# Reading an antibody interface with toxin FitB

The starting design is an antibody Fv that sits against a largely helical face of toxin FitB from Acidithiobacillus. All structures and binding effects here are model predictions, and experiments might show otherwise.

Target: MRYLLDTCVLSELVKKHPDPRVVTWVDERESVGFLSVLTLGDLQKGVAKLIDGDRRAMLQDWIDVDLRARFVGRILPVNEHIASAWGSIRCC

Starting design: VH: QVQLKQSGAELVRPGASVKLSCKASGYTSTNNIINWLKKRPGQGLEWIARILPDDGAAYYNENFKDKATLTAEKSSSNVYMQLSSLTSEDSAVYFCARDEFTSPRGKYLGMAVWGTGTTVTVSS VL: DIVMTQSQKFMSTSGGDRVSITCKTSQNVKKFLAWFQQKPGQSPKLLIYSASNRHTGVSDRFTGSGSGTEFIFTISYAQSEDLADYFCHQLYNGNPTFGAGTKLELK

In silico complex, binder last:
Amino acid sequence: MRYLLDTCVLSELVKKHPDPRVVTWVDERESVGFLSVLTLGDLQKGVAKLIDGDRRAMLQDWIDVDLRARFVGRILPVNEHIASAWGSIRCC
Amino acid sequence: QVQLKQSGAELVRPGASVKLSCKASGYTSTNNIINWLKKRPGQGLEWIARILPDDGAAYYNENFKDKATLTAEKSSSNVYMQLSSLTSEDSAVYFCARDEFTSPRGKYLGMAVWGTGTTVTVSS
Amino acid sequence: DIVMTQSQKFMSTSGGDRVSITCKTSQNVKKFLAWFQQKPGQSPKLLIYSASNRHTGVSDRFTGSGSGTEFIFTISYAQSEDLADYFCHQLYNGNPTFGAGTKLELK
Repeated sequence: MRYLLDTCVLSELVKKHPDPRVVTWVDERESVGFLSVLTLGDLQKGVAKLIDGDRRAMLQDWIDVDLRARFVGRILPVNEHIASAWGSIRCC
Repeated sequence: QVQLKQSGAELVRPGASVKLSCKASGYTSTNNIINWLKKRPGQGLEWIARILPDDGAAYYNENFKDKATLTAEKSSSNVYMQLSSLTSEDSAVYFCARDEFTSPRGKYLGMAVWGTGTTVTVSS
Repeated sequence: DIVMTQSQKFMSTSGGDRVSITCKTSQNVKKFLAWFQQKPGQSPKLLIYSASNRHTGVSDRFTGSGSGTEFIFTISYAQSEDLADYFCHQLYNGNPTFGAGTKLELK
């Protein structure tokens, strides 16, 4: 089963001390975890609103390099196709 | 431990094709992207392409899209690069290299694990 | 593609001295620049990632600095085992690209 990872899950993974239950869930499903371009857009908007410039720069770098490298080939343009065959998890 | 084993040196004629192999061994709990690179004396490394062995998707440098073809054999942990229509300009050492992260959720290191290289000599 | 320029092709050392190698990039790569060492007949070895972080097992004699478009790699006390080719590599955007290298030689 393939999964769309939402903004809440990804935001948890980037924390200094992420919830180990979320970390384990994602690690067990690494090869079947996908992002949508809408999720990337949500992350970009959230980062742009951060007041702390150091944190904002760090998270922007994480999106631009680390996240994109990790999900090469697994970033979807739309939530299509049945979509009924896709699972998702919401952590917020 | 991850190790990349590359096939042996190739001596080939102009116009021929050659298929180079790169075998990953060891633990593969992270992204398994394999890159191929070209090194000629006096020049910097040139990135040719990368392949995601799990589904066989490959992404090419535009300058090599008509020269190189990447394939993967998931059952044996082999990736291959075929170079076609060889000329003297294709004489080089070819490396495979795997993308790495500092940890499963860590920073992207880029190409931290390298094969030993395969020398291709194209001679008439 | 982002062009990586190492203006010095060769550098000499008498041993024990400080050696610095510069890499300039055609576009801002923020801190996403790596330094590699390559000895004759060997594969490249990652020394520095993210401009200034030493890769696991790399001597603290090797340091990196800079951000944006200009980066410096330094060997604080050059030794004979440091005789090699050193090149920079960007992993920020577009195709991966590499400097042509700076060869460290014995004087």

H: and L: mark the binder's heavy and light chains; unprefixed residues belong to the target. Numbering is sequential along each chain.

CDR-H3 spans L13, V23 and the helix around D66, with the other heavy loops near A69 and V72 and the light chain beside D61, D64 and V65. Each variant is made from the incumbent, the best design so far, and compared with it.

## CDR-H3 and its neighbours

H:F101 rests on A69 and R70. H:Y108 lies against V65, D66 and A69, with a backbone hydrogen bond to D66. Would H:F101W/H:Y108V make a stronger or weaker binder?

Prediction: Much weaker. The binder cannot be placed reliably, so no contacts explain the loss.

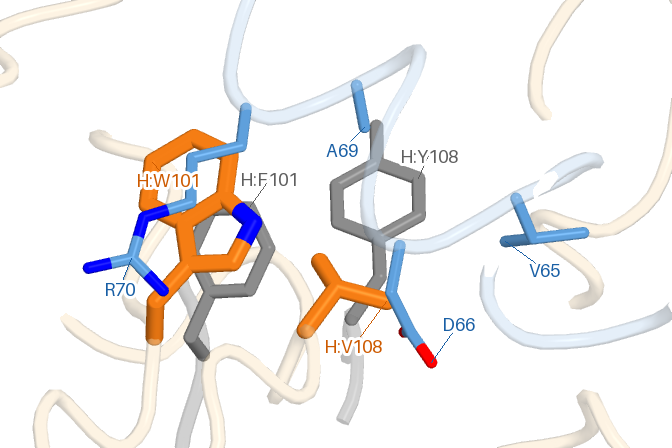
H:F101W/H:Y108V near V65, D66, A69 and R70, with old side chains gray, new ones orange and target residues blue. Throughout, dashed lines are the polar contacts of just the one model drawn; the discussion ignores those that don't recur across predictions.

H:N31 hydrogen-bonds to the backbone of A69. What is the net effect of changing it along with the same two rings, in H:N31M/H:F101Y/H:Y108F?

Prediction: A large loss in binding, with no dependable pose. Even modest ring changes may be unwelcome, though the methionine could be responsible.

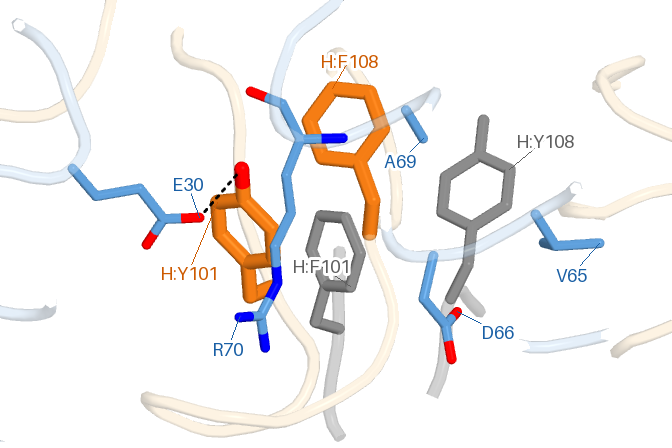
H:F101Y/H:Y108F beside V65, D66, A69 and R70.

H:R105 contacts L13 and V23, H:G106 grazes D66, and L:F32 covers D61 and V65. What does H:R105M/H:G106Y/L:F32M do to the interaction?

Prediction: It tightens, and this variant becomes the incumbent. H:M105 settles against V14, M58 and W62, with a backbone hydrogen bond to W62. H:Y106 meets L13, R70 and F71, while L:M32 keeps its predecessor's contacts. H:P104 trades a backbone hydrogen bond to R70 for contact with L13 and V23. Burying more nonpolar surface probably helps, though no mutation can be credited alone.

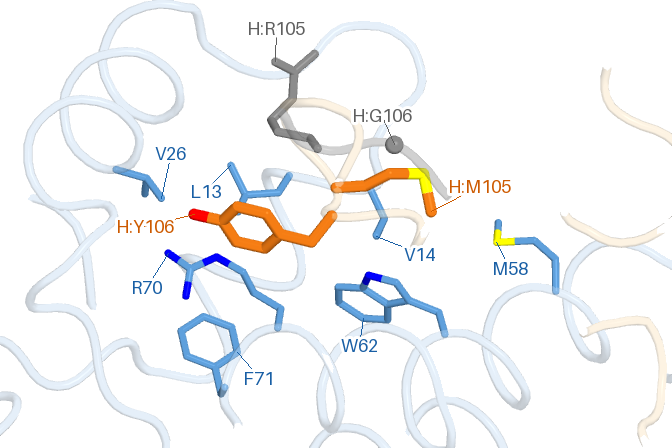
H:R105M/H:G106Y among L13, V14, M58, W62, R70 and F71.

Next to that new tyrosine, H:K107 forms a salt bridge with D66. H:Y106K/H:K107R: keep or toss?

Prediction: Toss; binding worsens. H:K106 pairs with D27 and E30, but H:R107 only brushes M58 and D66. The new salt bridges apparently cannot repay the lost ring packing and D66 bridge.

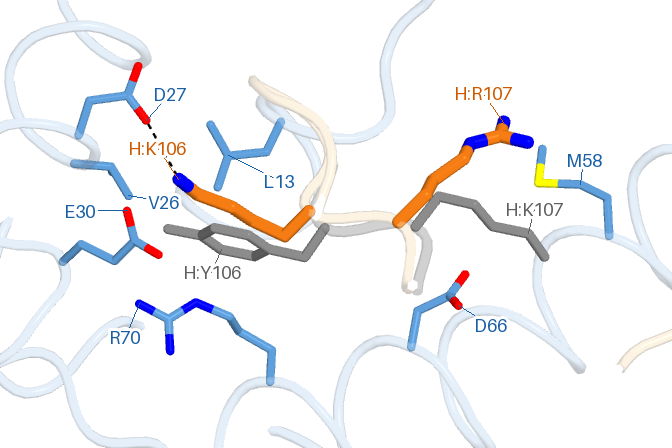
H:Y106K/H:K107R with L13, D27, E30, M58 and D66.

H:P104 lies against L13 and V23, and L:Y92 against V65. Would H:P104Y/L:Y92V bind less well than the incumbent?

Prediction: Yes, far less well. The pose is uncertain, so losing proline's restraint on the loop is only a possible cause.

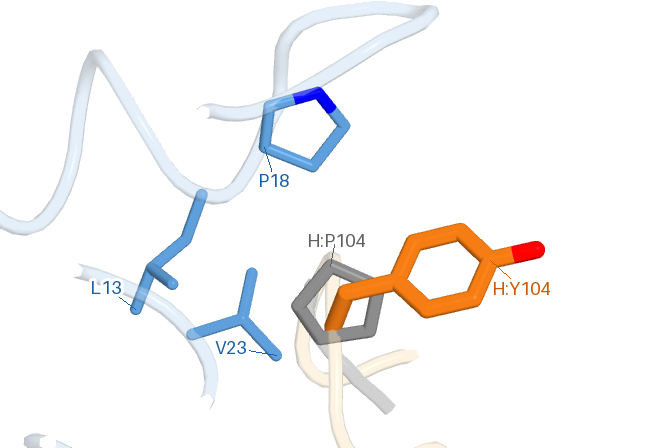
H:P104Y near L13, P18 and V23.

## CDR-H1, CDR-L1 and the surface between

H:T30 touches and hydrogen-bonds to S31, while H:Y106 covers L13, R70 and F71. Would H:T30S/H:Y106L be stronger or weaker?

Prediction: Neither; it is comparable, and the incumbent stays. H:S30 hydrogen-bonds to the backbones of E30 and S31. Leucine retains the tyrosine's partners, suggesting that nonpolar bulk matters more here than aromaticity.

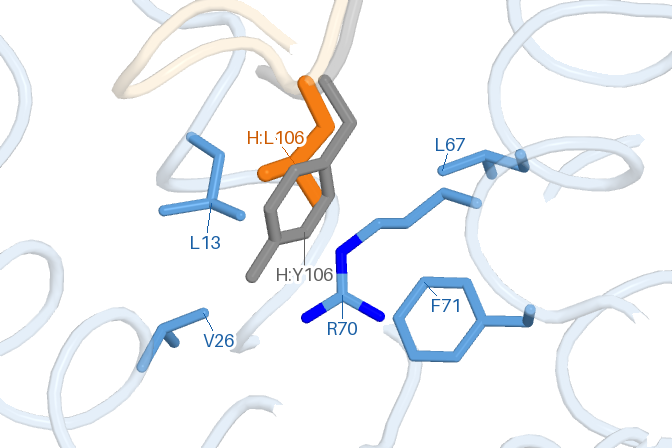
H:Y106L among L13, V26, L67, R70 and F71.

In the incumbent, H:N31 touches E30 and hydrogen-bonds to R74, and L:K30 pairs with D61. What is the net effect of H:N31H/L:K30R?

Prediction: A gain in binding, and both mutations carry forward. H:H31 lies against E30 and R70, hydrogen-bonding to R70's side chain and backbone. L:R30 forms salt bridges with D61 and D64, as arginine's broad charged group allows. Either change could account for the gain.

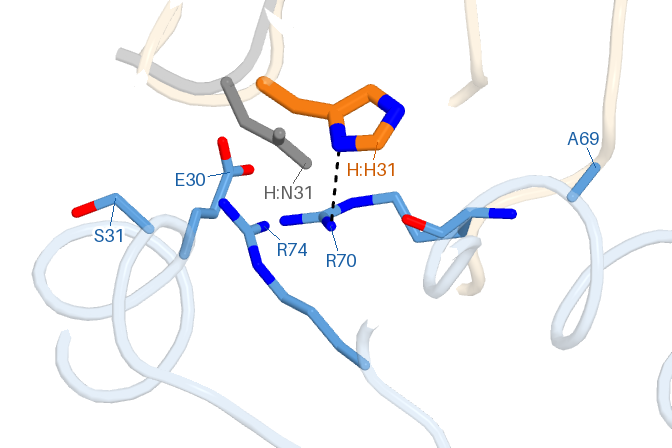
H:N31H beside E30, R70 and R74.

H:F101 still rests on A69 and R70, and L:M32 on D61 and V65. What does H:F101E/L:M32F do to the interaction?

Prediction: It loosens greatly, leaving no trustworthy pose. The starting design accommodates L:F32, so suspicion falls on replacing the heavy-chain ring with a charge.

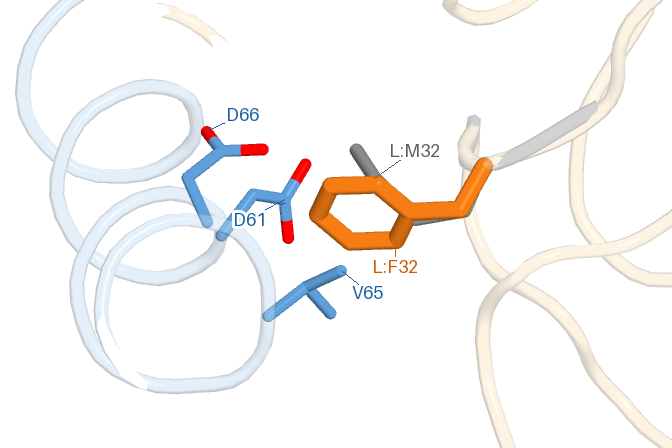
L:M32F near D61, V65 and D66, with the variant laid onto the earlier design's pose.

H:S29 skims E30, H:F101 contacts A69 and R70, and H:Y108 holds D66 and A69. H:S29R/H:F101P/H:Y108E: keep or toss?

Prediction: Toss; binding worsens sharply and the placement is unresolved. Removing both rings and putting an acid near D66 are plausible costs.

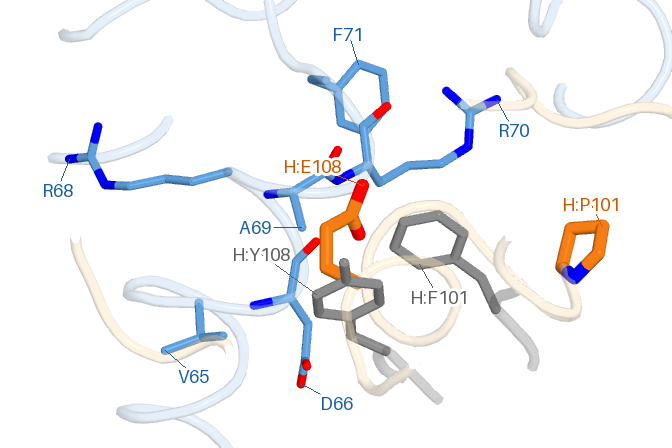
H:F101P/H:Y108E near D66, A69 and R70, with the variant overlaid on the earlier design's pose.

H:T30 now only grazes E30 and S31, while H:P104 sits on V23. Would H:T30I/H:P104I bind less well?

Prediction: Yes, far less well. H:I30 rests on E30, but H:I104 merely brushes K16. H:M105 loses its packing with W62 and H:Y106 with F71, suggesting that the proline positions its neighbours.

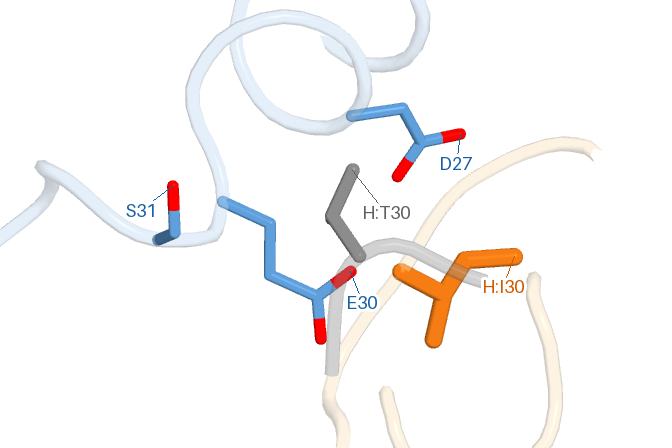
H:T30I beside D27, E30 and S31.

H:H31 touches E30 and hydrogen-bonds to R70, which H:F101 also contacts. Would H:H31K/H:F101P be stronger or weaker?

Prediction: Much weaker. No reliable pose shows why, although both mutations remove partners of R70.

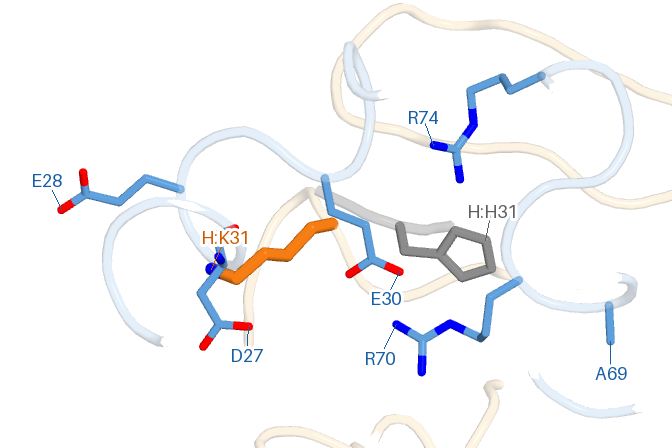
H:H31K near E30, A69, R70 and R74.

## The CDR-H3 tip and its surroundings

H:P104 contacts V23, and L:Y92 contacts V65. What is the net effect of H:P104T/L:Y92I?

Prediction: A large loss in binding. H:T104 finds no lasting partner, and L:I92 scarcely reaches V65. Packing against W62 and F71 disappears again, consistent with a disturbed loop.

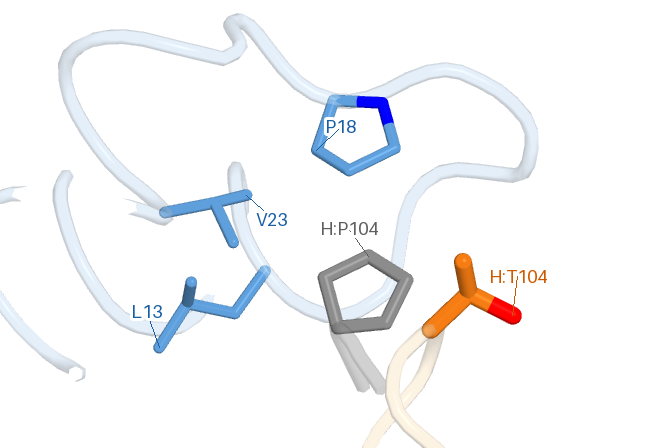
H:P104T beside L13, P18 and V23.

H:F101 and H:Y106 both lean on R70, with the tyrosine also covering L13 and F71. What does H:F101Y/H:Y106R do to the interaction?

Prediction: It loosens severely, with no settled pose. The added hydroxyl may fit poorly, or arginine may be unwelcome on nonpolar surface near positively charged R70.

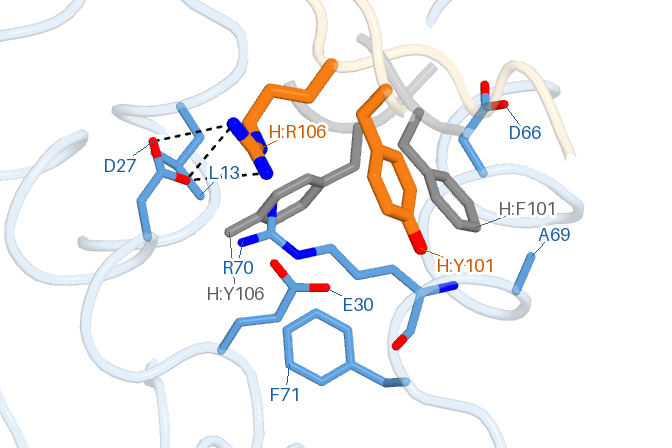
H:F101Y/H:Y106R among L13, A69, R70 and F71.

H:S29 lightly touches E30, and H:Y106 fills the patch at L13, R70 and F71. H:S29R/H:Y106Q: keep or toss?

Prediction: Toss; binding is far worse. H:R29 only skims D27, E28 and E30, and H:Q106 skims L13, W62 and D66. H:M105 loses packing with W62, and L:Y92 with V65. Polar glutamine seems a poor substitute for nonpolar bulk.

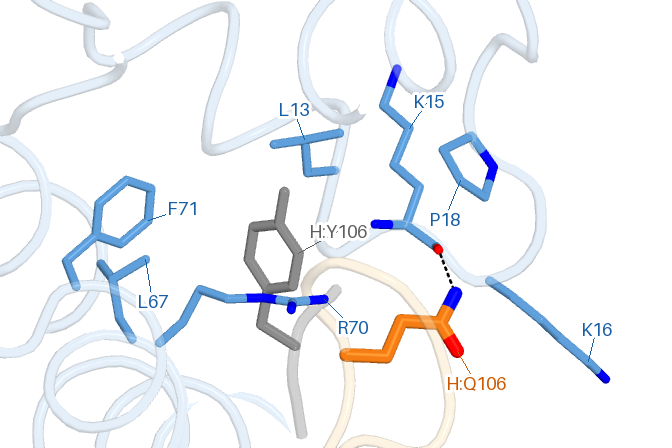
H:Y106Q near L13, L67, R70 and F71.

H:F101 lies on A69 and R70, while H:S103 grazes D27 and L:L91 grazes V65. Would H:F101P/H:S103Y/L:L91F bind less well?

Prediction: Yes, far less well. The binder shifts, H:P101 just reaches D27, and neither new aromatic ring finds steady contact. H:D99 gains a salt bridge to R70, but packing is lost at V23, R70 and V72. The original phenylalanine may help hold the binder's orientation.

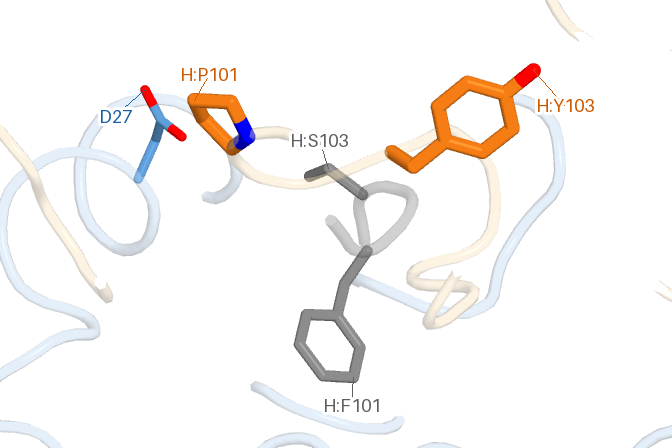
H:F101P/H:S103Y near D27, with the old binder laid onto the new pose.

H:P104 meets V23, H:Y106 meets L13, R70 and F71, and L:K31 has no regular partner. Would H:P104Y/H:Y106K/L:K31R be stronger or weaker?

Prediction: Weaker. H:Y104 brushes K16, L:R31 brushes D61, and H:K106 retains only R70. H:M105 loses both its packing and its hydrogen bond with W62. Poorer coverage of the nonpolar patch is the likely cost.

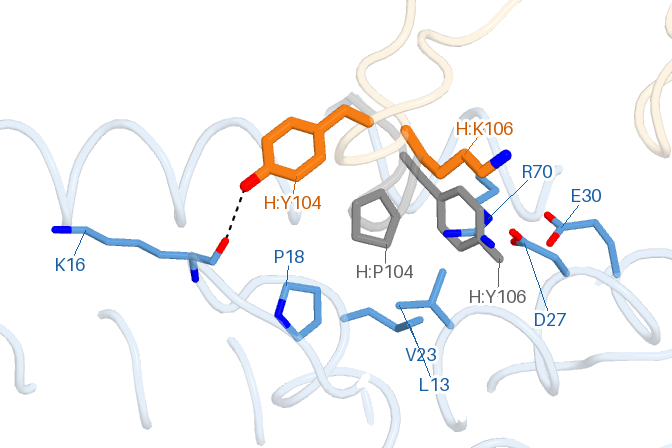
H:P104Y/H:Y106K among L13, K16, V23 and R70.

## The CDR-H2 edge

H:P53 makes no sustained target contact, and H:D54 just reaches S31. What is the net effect of H:P53T/H:D54E?

Prediction: A gain in binding, making this the incumbent. H:T53 still lacks a steady partner, and H:E54 only grazes S31 and R74. H:H31 exchanges packing against R70 for S31 and R74. The loops may adjust subtly, but the contacts do not clearly explain the gain.

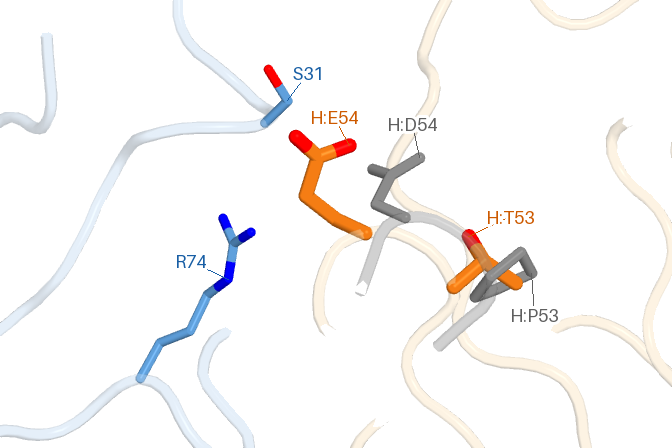
H:P53T/H:D54E beside S31 and R74.

## The whole interface

The best design carries H:N31H/H:P53T/H:D54E/H:R105M/H:G106Y/L:K30R/L:F32M and is predicted to bind far better than the start.

Final design: VH: QVQLKQSGAELVRPGASVKLSCKASGYTSTHNIINWLKKRPGQGLEWIARILTEDGAAYYNENFKDKATLTAEKSSSNVYMQLSSLTSEDSAVYFCARDEFTSPMYKYLGMAVWGTGTTVTVSS VL: DIVMTQSQKFMSTSGGDRVSITCKTSQNVRKMLAWFQQKPGQSPKLLIYSASNRHTGVSDRFTGSGSGTEFIFTISYAQSEDLADYFCHQLYNGNPTFGAGTKLELK

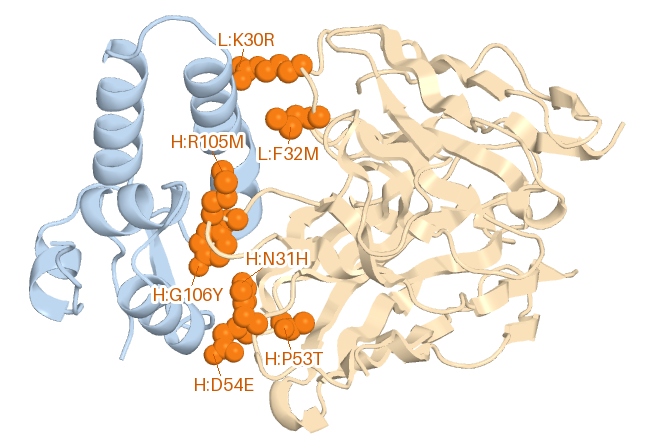
The final complex, with the target pale blue, the binder pale orange and side chains that differ from the start as orange spheres.

The predictions favor a nonpolar CDR-H3 tip: H:M105 against V14, M58 and W62, and H:Y106, or perhaps leucine, against L13, R70 and F71. H:P104 contacts P18 and V23 and probably shapes that tip. Along the target helix, they favor the rings of H:F101 and H:Y108, with positively charged H:K107 paired to D66.

Around this core, the favored design sets L:R30 against acidic D61 and D64, and L:M32 and L:Y92 against V65. H:I33, H:L52 and H:Y59 gather around V72, while H:H31 meets S31 and R74 with H:T53 and H:E54 nearby.

The predictions discourage replacing H:F101, H:P104, H:Y108 or L:Y92, and swapping H:Y106 for a charged or strongly polar residue, even when new salt bridges form. Because every variant combines mutations, these preferences are inferences about individual positions.